# Residue by Residue: A Minibinder Helix Pair on the CinA C-terminal Domain Protein

Target, a CinA C-terminal domain-containing protein from Dikarya: MAESQFPPSSLRPLLQEVATLLKERKETVSVAETAAGGLISAVLLSVPGASTYYRGGLTVYTLPSRVAFAGWTPEAINTYTGPTTDIVAGLAEHTRSTLQSTYTVSESGTAGPGGGTTPNRVPGTVFVAVAAPDGKTYTRQVDTGLGEDREGNMVAFAGEALKLLRDVLKGVAKL

Starting binder, a 74-residue minibinder: SLNMTRAELIEEAKKYEPEVAAKLIAALEGPDGDTAVFYFRTYLDLHERAGEPFTDAAAEKMLEHLRDYLRDRP

This is the structural model for those sequences.
Amino acid sequence: MAESQFPPSSLRPLLQEVATLLKERKETVSVAETAAGGLISAVLLSVPGASTYYRGGLTVYTLPSRVAFAGWTPEAINTYTGPTTDIVAGLAEHTRSTLQSTYTVSESGTAGPGGGTTPNRVPGTVFVAVAAPDGKTYTRQVDTGLGEDREGNMVAFAGEALKLLRDVLKGVAKL
Amino acid sequence: SLNMTRAELIEEAKKYEPEVAAKLIAALEGPDGDTAVFYFRTYLDLHERAGEPFTDAAAEKMLEHLRDYLRDRP
């Protein structure tokens, strides 16, 4: 039988594992994403019964949208120099508090082909975070290895966010 | 500040140091003026709601963010 074009095949095993864990534990998740473009939310919603765990999400691609929806302050906007672990941690923590979800996963990366010259703005670089009920916020920085492949990077960014969420749910993530 | 028109933002820009004002007005009147309006309104409103001044330094940072966004076309 032909497989649907969505969700991306590469994400299906990870997605099933995350959804099963959340459903079994009766826990909820929210999302704050930038370059992933809403893919993290969309793949989480693609599983039937997602209403049991999905609380909502933000796609806050532009800096002004983070001001409008993600609780950004003058200090945050005036010191911003590109994606960092602190930025994704703050996005996750804010969204978890606002939506009162058990977890929040966040993403900020550079999908390309455009980007900057600093290491955190090189295409294929992504920062992800999970704010958890234990009071900890887990973070990762990853190079996808996909260079300037914008579409591949967007899918990989969603994958890295889901991997961190899975590892936090399983108690094996490192701070 | 979120309701300010481009014309009102041009008048607001004149309150800053001449070099900053010229950059703000050039952005507002340039080919990407709608994006410049979006940034300037949002940053002004944020600082106002926070009770913080939107200084020449803050305006320069906003212009840097706008240039990075427009140059990189991310």

The effects on binding described here are estimates from modeled structures; neither the structures nor the outcomes have been tested by experiment.

## The site

The binder met the target with its third and fourth helices and the loops beside them. On the target, helix residues L63, P64, V67, P74, I77 and N78 formed a largely greasy surface, edged by loop residues such as Y61, T62, T73, Y80 and G115. R121 and R150 added positive charge.

From binder helix 3, F38, Y39 and T42 lay against target P64, with T42 also reaching V67. Y43 covered I77, and L46 sat among V67, T73, P74 and I77. H47 touched P74 and hydrogen-bonded to N78, while A50 and the loop residue E52 also met P74. From helix 4, K61 contacted N78, H65 reached L63 and Y80, D68 formed a salt bridge with R121, and Y69 lay against Y61 and T62. Binder R71 sat near target R121, a pairing of like charges.

Each variant below carried one substitution and was compared with the reference, the best design up to that point.

## E52Q

E52, in a binder loop, rested against target P74. The substitution to glutamine kept nearly the same size but removed the negative charge. Predicted affinity was essentially unchanged, and the reference stayed as it was. Q52 kept the contact with P74, a nonpolar residue that probably gains little from a charge beside it.

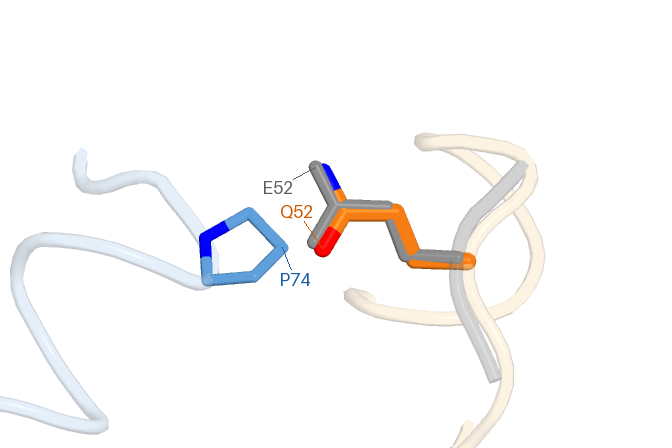
Close-up of E52Q beside target P74, with the old side chain in gray, the new one in orange and the target in blue. The close-ups each come from a single predicted structure, whose polar contacts are dashed; a bond that most other predictions lack is treated as absent in the text.

## A58V

A58, on helix 4, came only marginally close to target N78. Valine put a larger, branched, greasy side chain in its place. The result was a predicted gain, and the V58 variant became the reference. The listed contact was still marginal, so it does not explain the improvement; a better fit from the added bulk is one possibility.

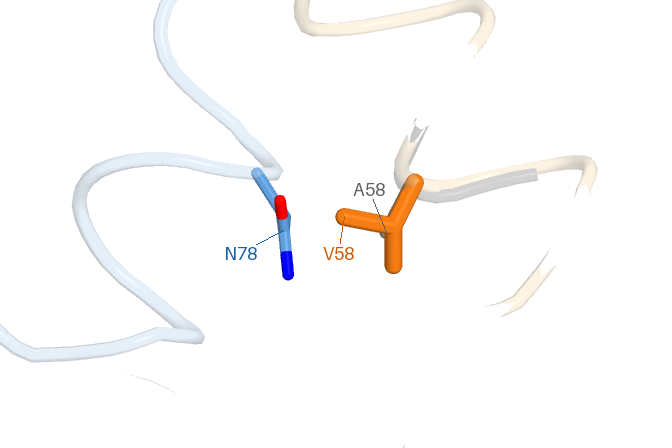
Close-up of A58V near target N78.

## H65Q

H65, on helix 4, touched target L63 and Y80 and hydrogen-bonded to the backbone of Y80. Glutamine is also polar, but it has no ring. This variant was expected to reduce affinity, so H65 was kept. Q65 hydrogen-bonded to the backbones of I77 and Y80 and still touched L63, but it lost the packing on Y80. The missing ring may have cost more than the extra hydrogen bond returned.

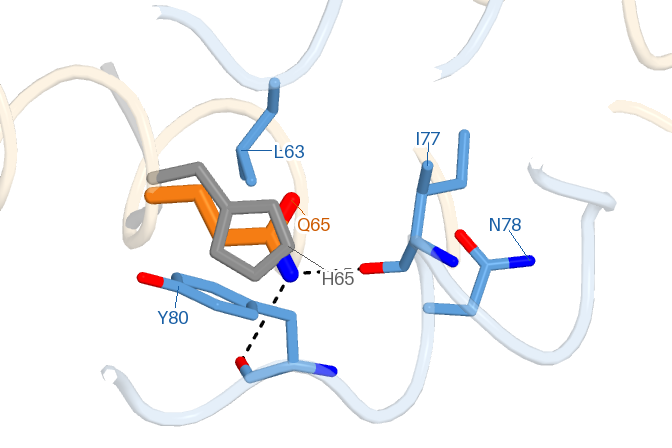
Close-up of H65Q with target L63, I77, N78 and Y80.

## L46A

L46, near the middle of helix 3, touched target V67, T73, P74 and I77. Alanine cut that side chain back to a single methyl group. Predicted affinity was far lower, and the reference did not change. A46 kept only P74, and the binder shifted in the model: F38 picked up L63, V67 and I77, while Y39 and T42 lost their contacts with P64, and T42 also lost V67. The likeliest reason is lost greasy bulk that the new F38 contacts did not replace.

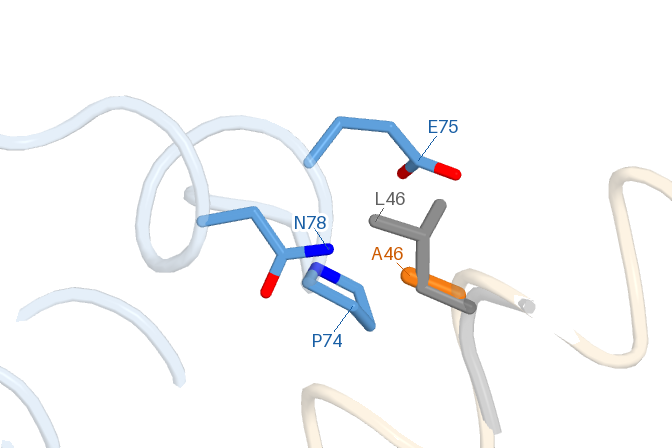
Close-up of L46A with target P74, E75 and N78, the old binder laid onto the new pose.

## D72A

D72, in the loop after helix 4, lay against target G115. Alanine removed its charge and shortened it. Predicted binding came out level with the reference, which was retained. A72 made only marginal contact with G114 and G115, which suggests that the aspartate was contributing little in this pose.

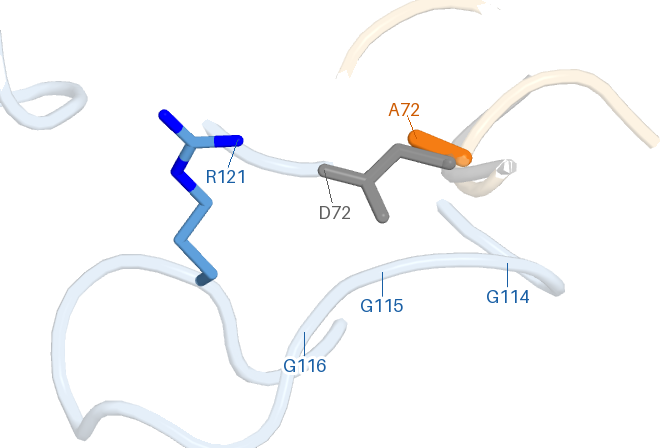
Close-up of D72A with target G114, G115, G116 and R121.

## V58S

This substitution returned to position 58, where V58 sat at the margin of target N78. Serine is smaller than valine, and polar. It was predicted to diminish binding severely, and V58 stayed. S58 had no lasting contact with the target, and two neighboring hydrogen bonds disappeared: H47 to N78, and H65 to the backbone of Y80. Position 58 appears to favor greasy bulk, perhaps because it helps hold its neighbors in place.

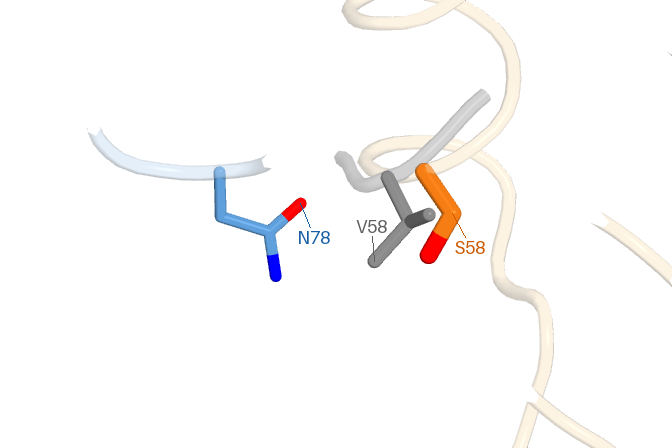
Close-up of V58S near target N78.

## Y43N

Y43, on helix 3, covered target I77 with its aromatic ring. Asparagine offered a short, polar side chain instead. A predicted loss followed, and Y43 remained in the reference. N43 hydrogen-bonded to N78, but the contact with I77 was gone and the pose shifted. F38 gained L63 and I77, and the backbone of I77 gained a hydrogen bond from Y39, while Y39 lost P64 and T42 lost both P64 and V67. One new polar contact probably could not make up for the lost aromatic surface.

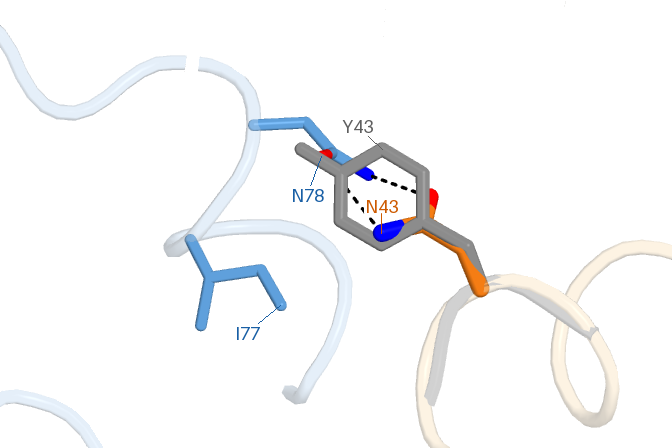
Close-up of Y43N with target I77 and N78, the old binder laid onto the new pose.

## H47Y

H47, on helix 3, touched target P74 and hydrogen-bonded to N78. Tyrosine is a larger aromatic that can also hydrogen-bond. Predicted affinity held steady, without a gain that would have replaced the reference. Y47 preserved both contacts, though K61 no longer touched N78 and H65 lost its hydrogen bond to the backbone of Y80. The similar chemistry at position 47 may have offset those losses.

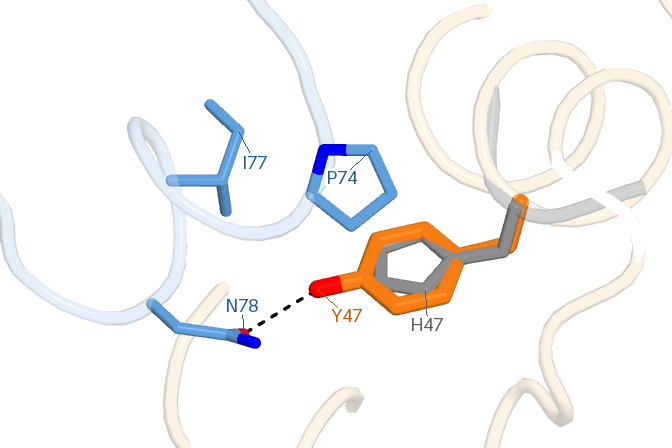
Close-up of H47Y with target P74, I77 and N78.

## Y43R

At position 43, the ring over target I77 was now exchanged for arginine, which is long, flexible and positively charged. Predicted affinity was far lower, and Y43 was kept. The modeling did not settle on a reliable placement for this variant, so its individual contacts cannot be read. A charge facing greasy I77 is a plausible cause.

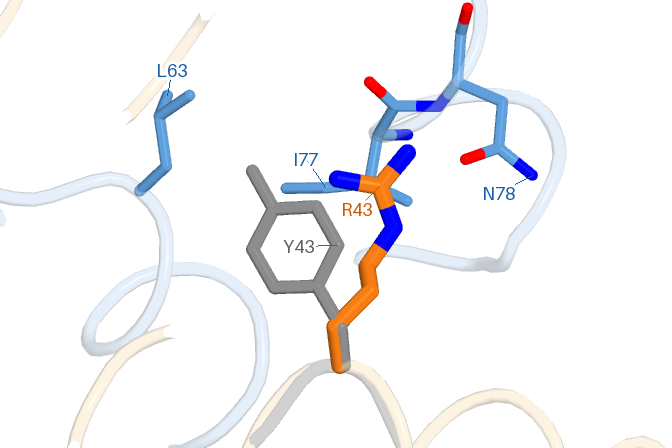
Close-up of Y43R with target L63, I77 and N78, the variant laid onto the earlier design's pose.

## Y39L

Y39, on helix 3, lay against target P64. Leucine is greasy too, but it lacks both the aromatic ring and the hydroxyl. The variant was expected to reduce affinity sharply, leaving the reference in place. Again no trustworthy pose emerged, so the contacts give no explanation. The outcome at least hints that greasiness alone did not suffice here.

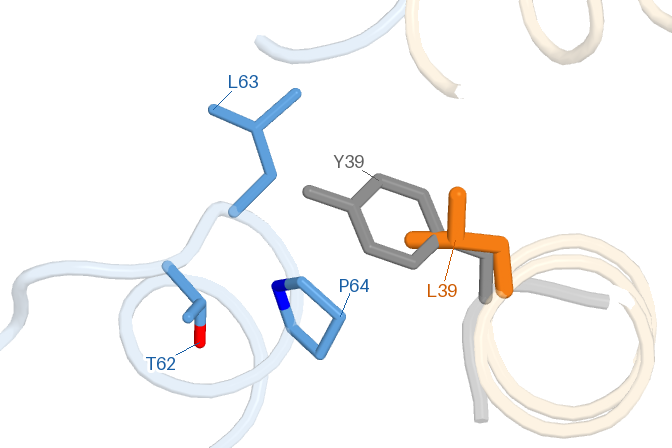
Close-up of Y39L with target T62, L63 and P64.

## F38W

F38, one residue earlier on helix 3, also lay against target P64. Tryptophan kept the aromatic character and enlarged it. This substitution was predicted to boost binding, and the W38 variant became the new reference. W38 held P64 and added T62, while Y69 lost its contact with Y61. The wider aromatic surface probably accounts for the gain.

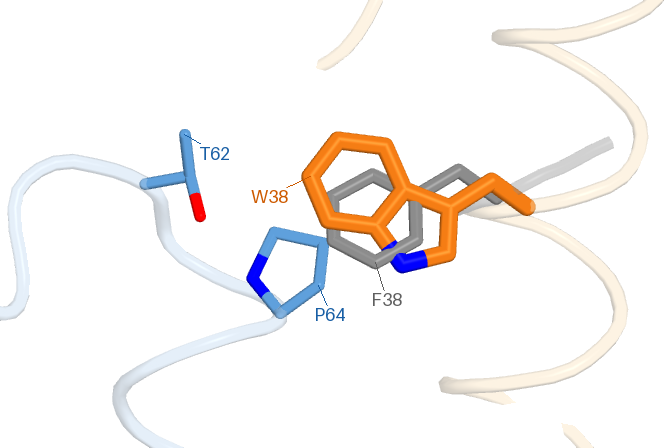
Close-up of F38W with target T62 and P64.

## H65N

In the updated reference, H65 touched target L63, I77 and Y80 and hydrogen-bonded to the backbone of Y80. Asparagine is polar but shorter, and has no ring. Predicted affinity barely moved, and H65 was retained. N65 kept only L63, while K61 formed a hydrogen bond to the backbone of Y80. That substitute bond may have compensated for what position 65 gave up.

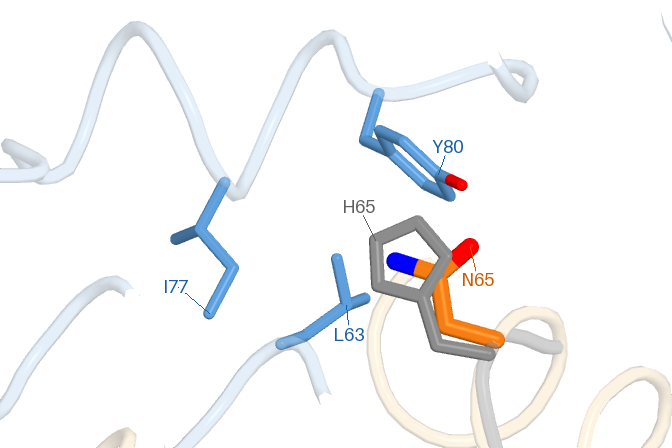
Close-up of H65N with target L63, I77 and Y80.

## D72E

D72 still rested against target G115. Glutamate kept the negative charge on a longer side chain. The prediction showed no meaningful change, so D72 stayed. E72 left G115 and came only marginally close to Y61, one weak contact traded for another.

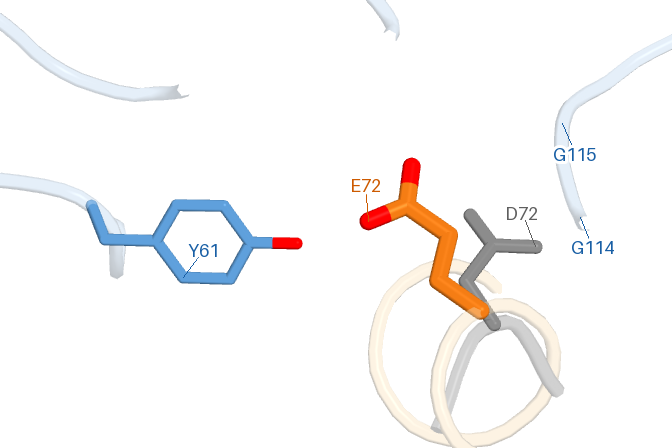
Close-up of D72E with target Y61, G114 and G115.

## K61W

K61, on helix 4, lay against target N78. Tryptophan replaced a flexible, charged chain with a bulky, rigid ring system. A large predicted loss resulted, and K61 was kept. No dependable pose was obtained, so the cause stays uncertain; the bulk may simply not have fitted.

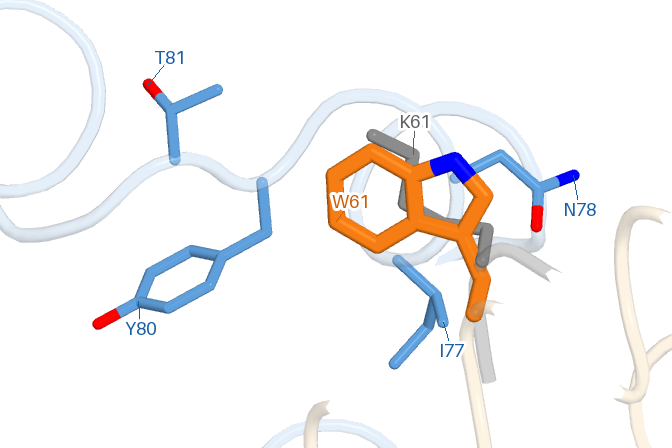
Close-up of K61W with target I77, N78, Y80 and T81.

## H47F

H47 still touched target P74 and hydrogen-bonded to N78. Phenylalanine kept a ring but gave up the ability to hydrogen-bond. Predicted affinity was about equal, and the reference stood. F47 touched P74 and I77, while V58 lost N78 and H65 lost its hydrogen bond to the backbone of Y80. Added greasy contact may have balanced the missing polar ones.

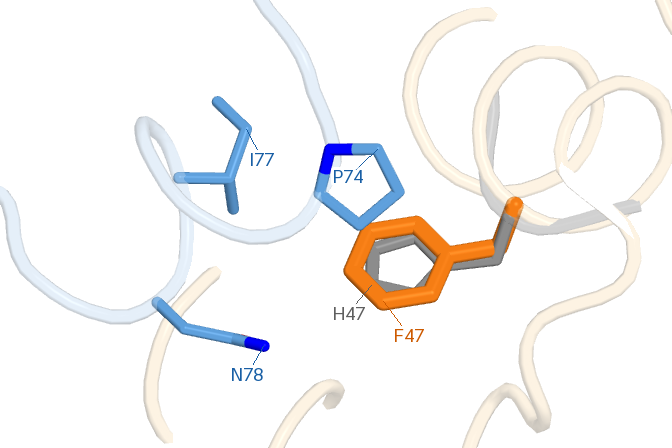
Close-up of H47F with target P74, I77 and N78.

## Y69H

Y69, on helix 4, touched target T62. Histidine is a smaller, more polar aromatic. Predicted affinity was higher, and the H69 variant became the reference. H69 still touched T62. Nearby, D72 gained a hydrogen bond to Y61 and a salt bridge with R150, and R73 gained a hydrogen bond to the backbone of G115. These new polar contacts, rather than any at position 69 itself, probably explain the improvement.

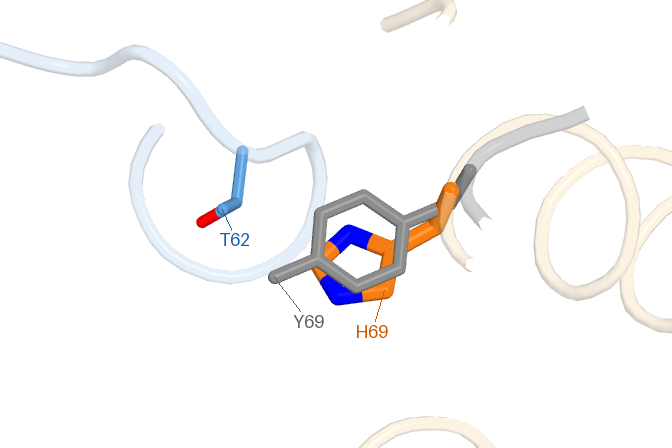
Close-up of Y69H beside target T62.

## T42N

T42, on helix 3, touched target P64 and V67. Asparagine is slightly larger and more polar. The variant was predicted to diminish binding, so T42 remained. N42 kept both contacts and even added a hydrogen bond to the backbone of P64, so the contacts do not explain the loss. A more polar side chain against a greasy patch may have carried a cost.

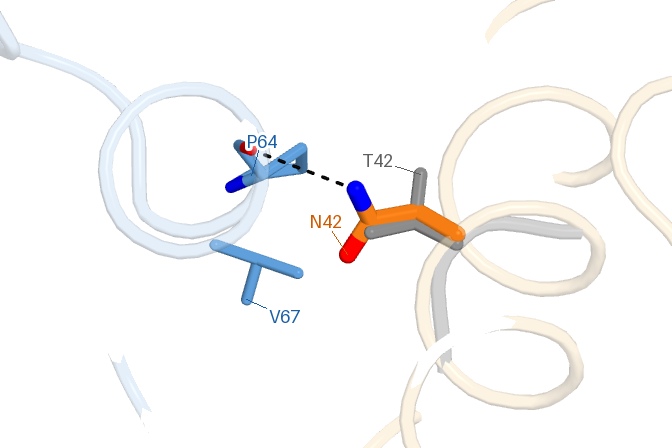
Close-up of T42N with target P64 and V67.

## H47T

Position 47 was changed once more, from the histidine that met target P74 and N78 to threonine, which is small and has no ring. Predicted affinity dropped steeply, and H47 was kept. T47 had no steady contact with the target. V58 also lost N78, and H65 lost its hydrogen bond to the backbone of Y80, while the backbone of R73 gained a hydrogen bond to R121. Too little side chain to cover P74 is the simplest reading.

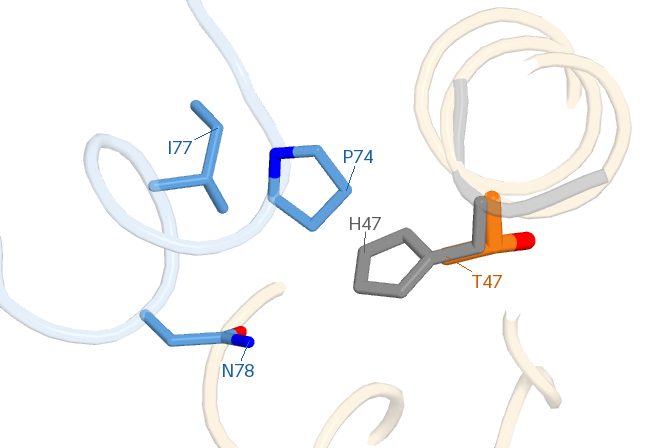
Close-up of H47T with target P74, I77 and N78.

## The final design

The best design was the Y69H variant, which also carried A58V and F38W. Its predicted affinity was far higher than that of the starting binder, and its modeled interface was confident.

Final binder: SLNMTRAELIEEAKKYEPEVAAKLIAALEGPDGDTAVWYFRTYLDLHERAGEPFTDAVAEKMLEHLRDHLRDRP

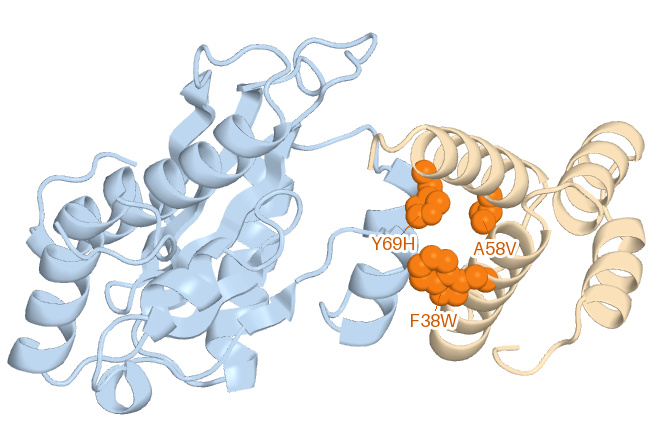
The whole final complex, with the target in pale blue, the binder in pale orange and the side chains that differ from the start as orange spheres.

## What this target wants from a binder

The predictions favor a greasy, aromatic-rich helix 3 against target P64, V67, P74 and I77. Position 38 did better with tryptophan than with phenylalanine. Position 39 favored tyrosine over leucine, and position 43 favored tyrosine over asparagine or arginine. Position 46 needed leucine's bulk rather than alanine. At position 47, histidine, tyrosine and phenylalanine were predicted to be about equal, whereas threonine was much worse, so a ring seems to matter more there than a hydrogen bond to N78. Threonine was preferred to asparagine at position 42, for reasons the contacts leave open.

On helix 4, position 58 favored valine over alanine or serine, and position 61 favored lysine over tryptophan. Position 65 was less clear: asparagine matched histidine, but glutamine, tried before W38 was in place, did worse. Histidine was the better choice at position 69, apparently through its effect on neighboring contacts.

Toward the target's charged edge, D68 paired with R121 but was never varied. D72 tolerated alanine and glutamate, but both were tried before its salt bridge with R150 appeared, so its present value is untested. E52 tolerated losing its charge.

What the predictions advise against is shrinking the central greasy side chains, placing polar or charged groups over I77, and counting on a single new hydrogen bond to repay lost packing.